# Tuning a minibinder against a DUF721 protein

The starting design is a 90-residue minibinder that rests two helices on a DUF721 domain-containing protein from Pseudomonadota.

Target: MAGGRSLVRLDPVHRGERIEVWQARAYSVPVDPLLPLERMTEPYTAVATITIDAGTAYVQGMHGEMSRAIMRSFRARLRAIGVSRIRWQRQRARGVKQVEQEA

Starting design: SVEDKSEKELIKEIQQFAKEMRQLIKALANGKISEKTVKKFIKKKTKTFKKTYGIDDLKKSDAGKSLQKLFDREVKTLIIIVTLIVKSKN

This is the structural model for those sequences.
């Protein structure tokens, strides 16, 4: 199957022995997640840098805006590569708080 | 302002730029170049790209502002990736 279009694509950056670095890109319309990145003509509206360690994705930086639909797509794409948990940081009055949820 | 065809071509150039910078990051990950060298090269290539495509001159239209944001996000994410790879080696 060529795979359905998706609001989020995942691109591997670095695959270490234990820790992997990936990027997630989110779009305002569904895109082909398998198209080489340099062939994309649709601009992404958000990008996240994540590390994956033992089935947990840690969101290390995020730029742009996320929607509920984008978050659902993000979780689905992460599940497809074997991620079961997502951790990220949320800005609070007293500093950064770690937030964790199932993928 | 940027024409629709010209916008699509610039988006592709930005993605190609990001791909090339990630190849430098691969060299960093493999120990072939230092963190300082990679950051210097990304900075230099970013300046060259901005000059070649007039990135700083795009901001007067909604389309131009969106393309500036796209490029800025790519550059910011490259710096995060470099930091993470260096951290993962420690």
């Amino acid at each position: 199957m060529a795979g359905g279009r998706s609001l989020v694509r995942l691109d591997p950056v670095h695959r270490g022995e234990r820790i992997e670095v990936w990027q997630a890109r989110a779009y305002s319309v569904p895109v082909d997640p398998l198209l080489p990145l340099e062939r994309m003509t649709e601009p992404y509206t958000a990008v996240a840098t994540i590390t994956i360690d033992a089935g947990t994705a840690y969101v290390q930086g995020m730029h742009g805006e996320m929607s509920r639909a984008i978050m659902r797509s993000f979780r689905a794409r992460l599940r497809a590569i074997g991620v079961s948990r997502i951790r990220w940081q949320r800005q609070r009055a007293r500093g950064v708080k770690q937030v964790e949820q199932e993928a | 302002s940027v024409e629709d065809k010209s916008e699509k071509e610039l988006i592709k150039e930005i993605q190609q730029f990001a791909k090339e910078m990630r190849q430098l990051i691969k060299a960093l990950a493999n120990g072939k170049i230092s963190e300082k060298t990679v950051k210097k090269f990304i900075k230099k290539k970013t300046k060259t790209f901005k000059k070649t495509y007039g990135i700083d001159d795009l901001k007067k239209s909604d389309a131009g502002k969106s393309l500036q944001k796209l490029f800025d996000r790519e550059v910011k994410t490259l710096i995060i990736i470099v930091t993470l790879i260096v951290k993962s080696k420690n």

Binder helix 1 runs along the target's Leu37 to Pro43 and reaches its Val13 and His14. Helix 3 crosses the target's loop residue Tyr44 and a strand surface bearing Gln23, Arg25 and Thr49. All structures here are models, so every effect on binding is computed rather than measured.

Mutations are always in the binder. Each design is compared with the baseline, the best design so far.

## Design 1

Q: What comes of alanine in place of Lys12, asparagine in place of Arg73 and isoleucine in place of Leu84?

A: Predicted binding is essentially unchanged, and the baseline stays. Ala12 only grazes the target's Thr41 region. Asn73 keeps target His63 but loses Tyr44 and a hydrogen bond to the Thr45 backbone. Ile84 touches the same residues as leucine.

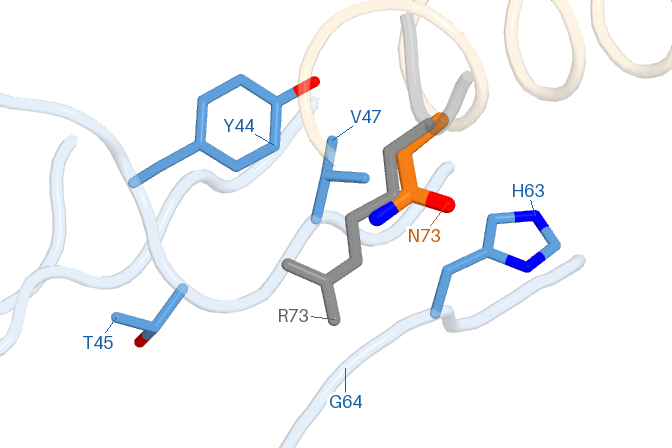
Asparagine in place of Arg73 near target Tyr44, Thr45 and His63, with the old side chain gray, the new one orange and target residues blue. In every panel, a dashed line is a polar contact in that particular model; some don't hold up in repeat predictions, and the text doesn't count them.

## Design 2

Q: How does the binder fare with valine in place of Lys19 and histidine in place of Leu78?

A: It comes out ahead in the prediction and becomes the baseline. Val19 trades a salt bridge with target Glu38 for nonpolar contact with Leu37 and Glu38. His78 hydrogen-bonds to target Gln23, where leucine had no steady partner. Either mutation could be responsible.

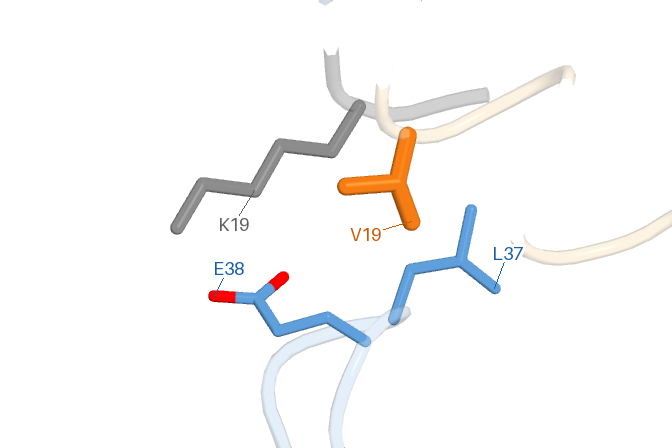
Valine in place of Lys19, beside target Leu37 and Glu38.

## Design 3

Q: What does isoleucine in place of Ser88 do?

A: Predicted binding is improved, and the mutation is kept. Serine made no lasting contact, whereas Ile88 reaches the target's loop residue Ile19. Pairing two hydrophobic side chains probably extends the buried surface along helix 3.

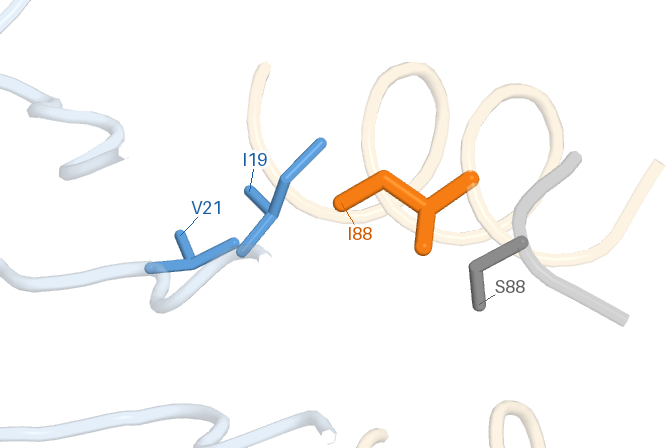
Isoleucine in place of Ser88, near target Ile19 and Val21.

## Design 4

Q: What about histidine in place of Ala18, lysine in place of Leu84 and valine in place of Ile88?

A: The design underperforms badly in silico, with no reliable binding geometry. Ala18 sat just within reach of target Arg25 and Leu37, so histidine may crowd them. Lys84 adds charge where leucine met target Thr51 and Gln60, and Val88 shortens the side chain that reached Ile19. The effects cannot be separated.

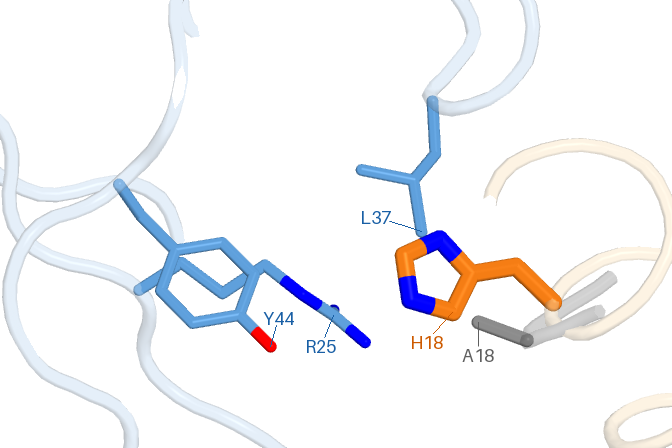
Histidine in place of Ala18, laid onto the baseline's pose near target Arg25, Leu37 and Tyr44.

## Design 5

Q: What follows from asparagine in place of Met21, arginine in place of Lys69 and aspartate in place of Glu74?

A: Predicted binding is sharply reduced, and the model cannot place the binder with confidence. Of the three, only Glu74 had steady contacts, including a salt bridge to target Arg25 and hydrogen bonds to Tyr44. Aspartate keeps the charge but may be too short, though the other mutations could also disturb the binder.

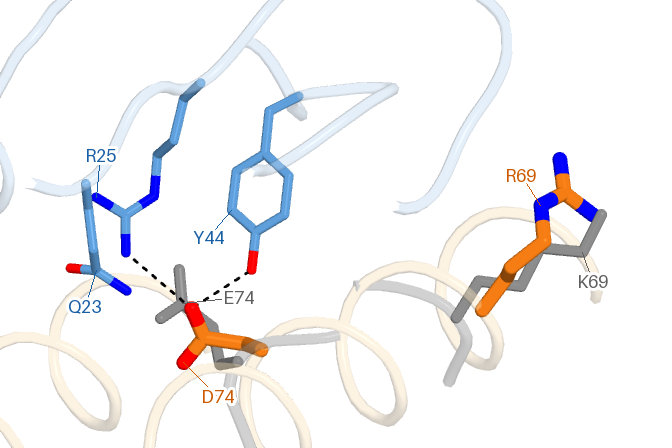
Aspartate in place of Glu74 and arginine in place of Lys69, with target Gln23, Arg25 and Tyr44.

## Design 6

Q: Does methionine in place of Ile81 make a difference?

A: The design falls far behind in the prediction. Both side chains touch target Val13, Val21, Gln23 and Thr49, so the contacts do not explain the drop. Branched isoleucine may fit this patch more snugly than flexible methionine.

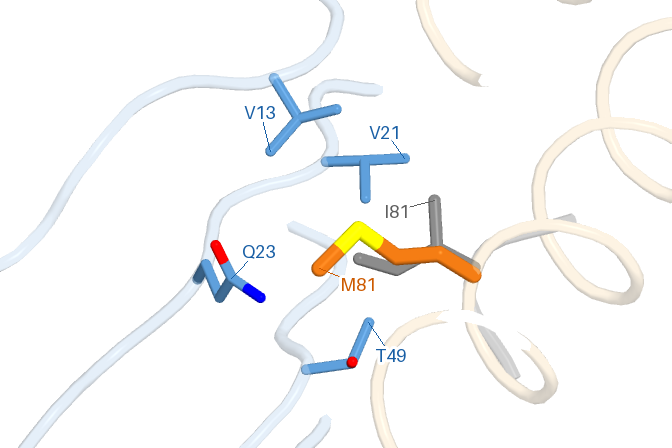
Methionine in place of Ile81, among target Val13, Val21, Gln23 and Thr49.

## Design 7

Q: What happens with arginine in place of Ala29 and leucine in place of Ile85?

A: Predicted binding is greatly reduced. Arg29 leans on target His14, which alanine only brushed, and Leu85 still touches it. Elsewhere, binder Arg22 loses a salt bridge to target Asp11. Crowding around His14 is possible, but the cause is unclear.

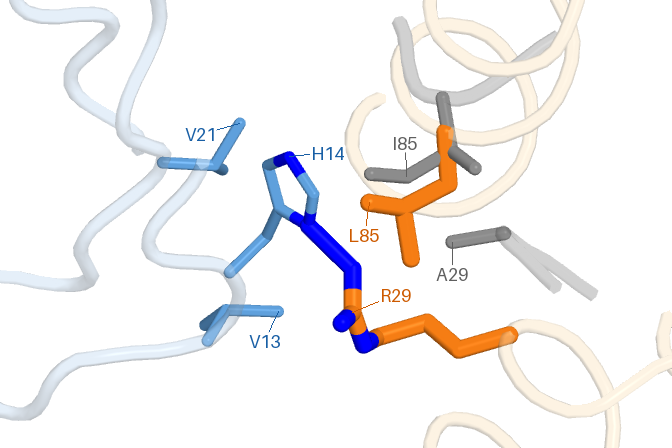
Leucine in place of Ile85 and arginine in place of Ala29, near target Val13 and His14.

## Design 8

Q: What is the effect of asparagine in place of Gln15, asparagine in place of Leu70 and leucine in place of Ile80?

A: The design outperforms the baseline in silico and replaces it. Asn15 hydrogen-bonds to the backbone of target Leu37 and Met40. Asn70 gives up target Pro43 but adds a hydrogen bond to the Tyr44 backbone. Leu80 keeps target Thr49 and gains Gln60. Short amides suit exposed backbone, though no single mutation can take the credit.

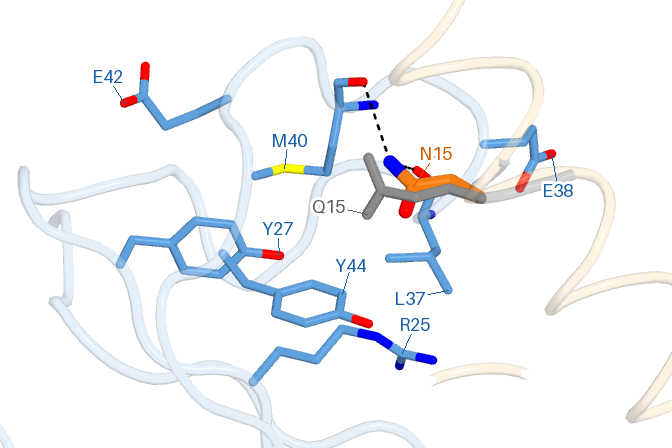
Asparagine in place of Gln15, with target Leu37, Glu38 and Met40.

## Design 9

Q: How does tyrosine in place of Glu74 perform?

A: It comes out far behind in the prediction. The salt bridge to target Arg25 and the hydrogen bond to Tyr44 vanish, and the new ring hardly meets Tyr44. As a lone mutation, it suggests that the carboxylate anchors helix 3.

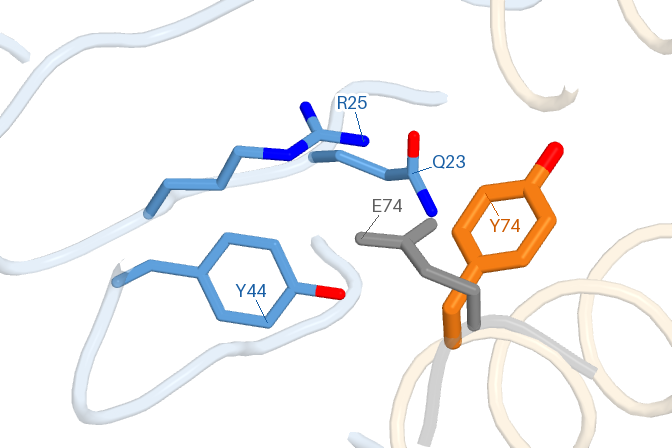
Tyrosine in place of Glu74, near target Arg25 and Tyr44.

## Design 10

Q: What does valine in place of Ile11 change?

A: Predicted binding is about the same, so isoleucine stays. Valine, one carbon smaller, loses target Glu42 but keeps Thr41 and Pro43, which seems to be enough on this loop.

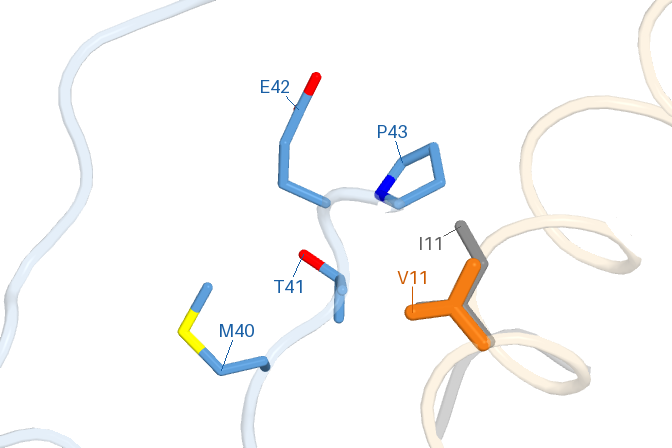
Valine in place of Ile11, beside target Thr41, Glu42 and Pro43.

## Design 11

Q: What results from lysine in place of Glu74 and methionine in place of Ile81?

A: The pair underperforms severely in silico and yields no trustworthy pose. Lysine likely repels target Arg25, which glutamate attracted, while Met81 has already proved costly alone.

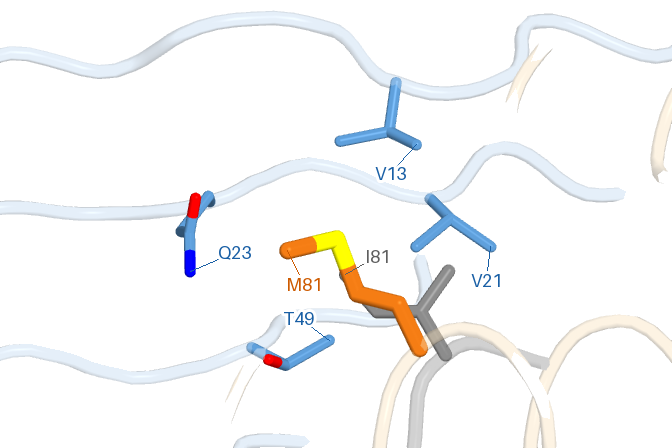
Methionine in place of Ile81, with target Val13, Val21, Gln23 and Thr49.

## Design 12

Q: What about valine in place of Ile11, arginine in place of Ala18 and phenylalanine in place of Leu84?

A: Predicted binding is much reduced. Arg18 forms a salt bridge with target Asp11 but approaches the like charges of Arg9 and Arg25. Phe84 leaves target Gln60 for Ile19, Val21 and Thr51. Since Val11 was neutral alone, the other two are the likelier causes.

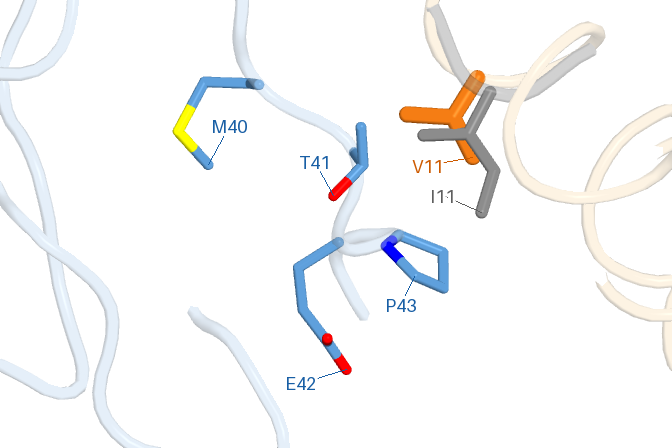
Valine in place of Ile11, along target Met40 to Pro43.

## Design 13

Q: What does proline in place of Glu74 do?

A: The design lands far behind in the prediction. Proline still touches target Tyr44 but forms neither the hydrogen bond to it nor the salt bridge to Arg25. It may also distort helix 3, where Thr77 loses its hydrogen bond to target Gln23.

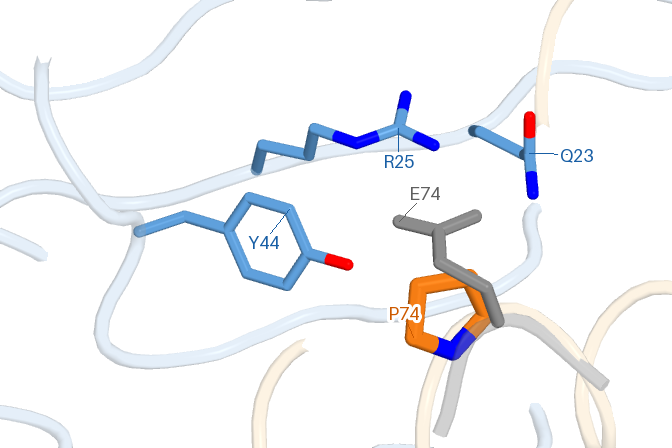
Proline in place of Glu74, near target Gln23, Arg25 and Tyr44.

## Design 14

Q: How do asparagine in place of Arg22 and histidine in place of Glu74 fare?

A: They underperform by a wide margin in silico. Asn22 keeps target Val13 and adds a hydrogen bond to Gln23. His74 hydrogen-bonds to target Arg25 but loses Tyr44, probably a poor exchange for glutamate's charged grip.

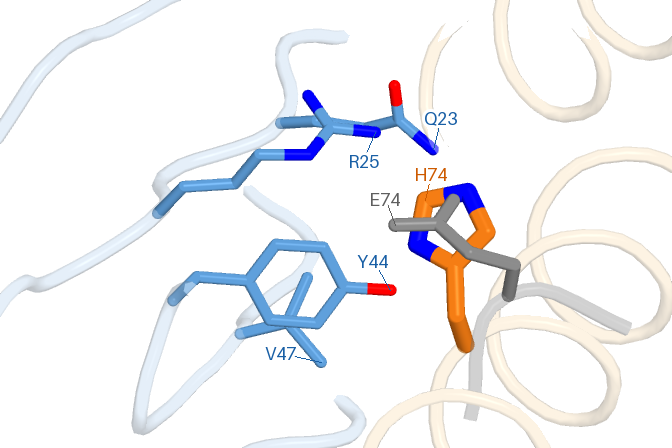
Histidine in place of Glu74, near target Gln23, Arg25 and Tyr44.

## Design 15

Q: What comes of leucine in place of Lys76, isoleucine in place of Leu80 and tyrosine in place of Leu84?

A: Predicted binding is reduced. Position 76 only skims target His63 either way. Ile80 loses target Thr49 and Gln60, and Tyr84 shifts from Gln60 to Ile19 and Val21. Losing hold of that strand surface may account for the decline.

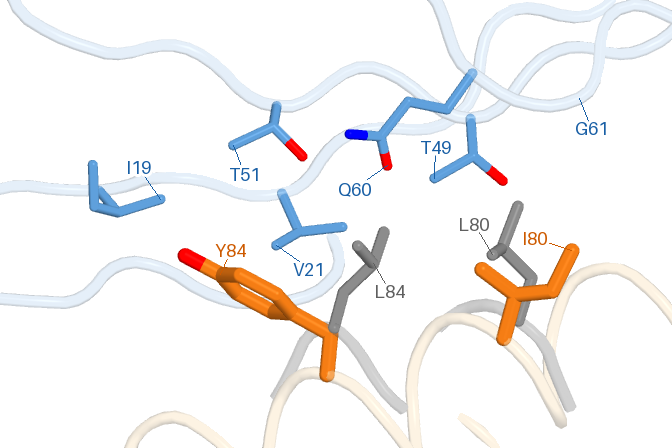
Tyrosine in place of Leu84 and isoleucine in place of Leu80, with target Ile19, Val21, Thr49 and Gln60.

## Design 16

Q: What happens with arginine in place of Asn15 and glutamine in place of Glu74?

A: The design comes out far behind in the prediction. Arg15 bonds to the backbone of target Glu38 and Met40 instead of Leu37 and Met40, while binder Lys8 and Ile11 lose target Thr41. Gln74 keeps Tyr44 but not the Arg25 salt bridge. The missing charge may matter, though Arg15 could share the blame.

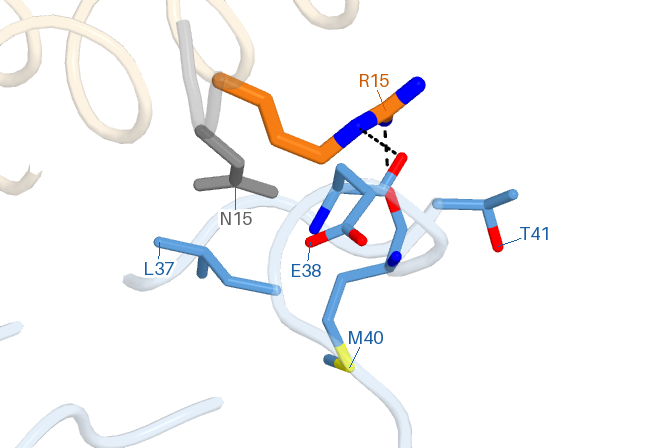
Arginine in place of Asn15, beside target Leu37, Glu38 and Met40.

## What this target wants

Design 8 is the best overall, with a confidently modelled interface and predicted binding far better than at the start. It carries Asn15, Val19, Asn70, His78, Leu80 and Ile88.

Final design: SVEDKSEKELIKEINQFAVEMRQLIKALANGKISEKTVKKFIKKKTKTFKKTYGIDDLKKSDAGKSLQKNFDREVKTHILIVTLIVKIKN

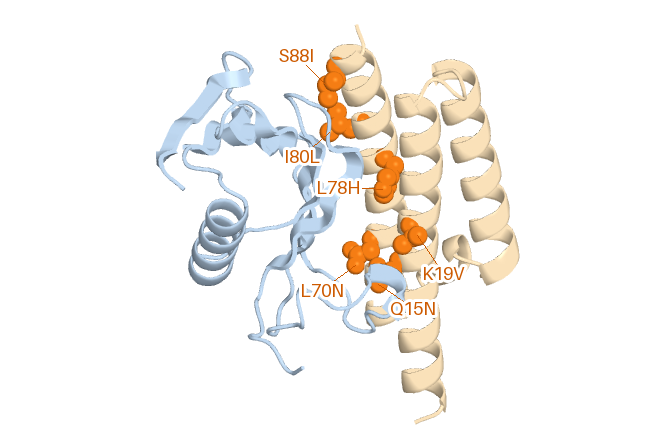
The final complex, with the target pale blue, the binder pale orange and side chains that differ from the start as orange spheres.

The predictions favor glutamate at binder position 74, linking target Arg25 and Tyr44; every design that replaces it falls far behind. They also favor branched hydrophobic side chains along helix 3: Ile81 over target Val13 and Val21, Ile88 against Ile19, and probably leucines at 80 and 84 near Gln60. Asparagines at 15 and 70 appear to suit the target's exposed backbone. Val19 and His78 help only as a tested pair, and the His78 hydrogen bond is not seen in the final model. Position 11 accepts isoleucine or valine.

The predictions argue against methionine at 81. Less certainly, because these mutations never appear alone, they discourage bulky or positive residues at 18, aromatic or charged ones at 84, and added bulk beside target His14.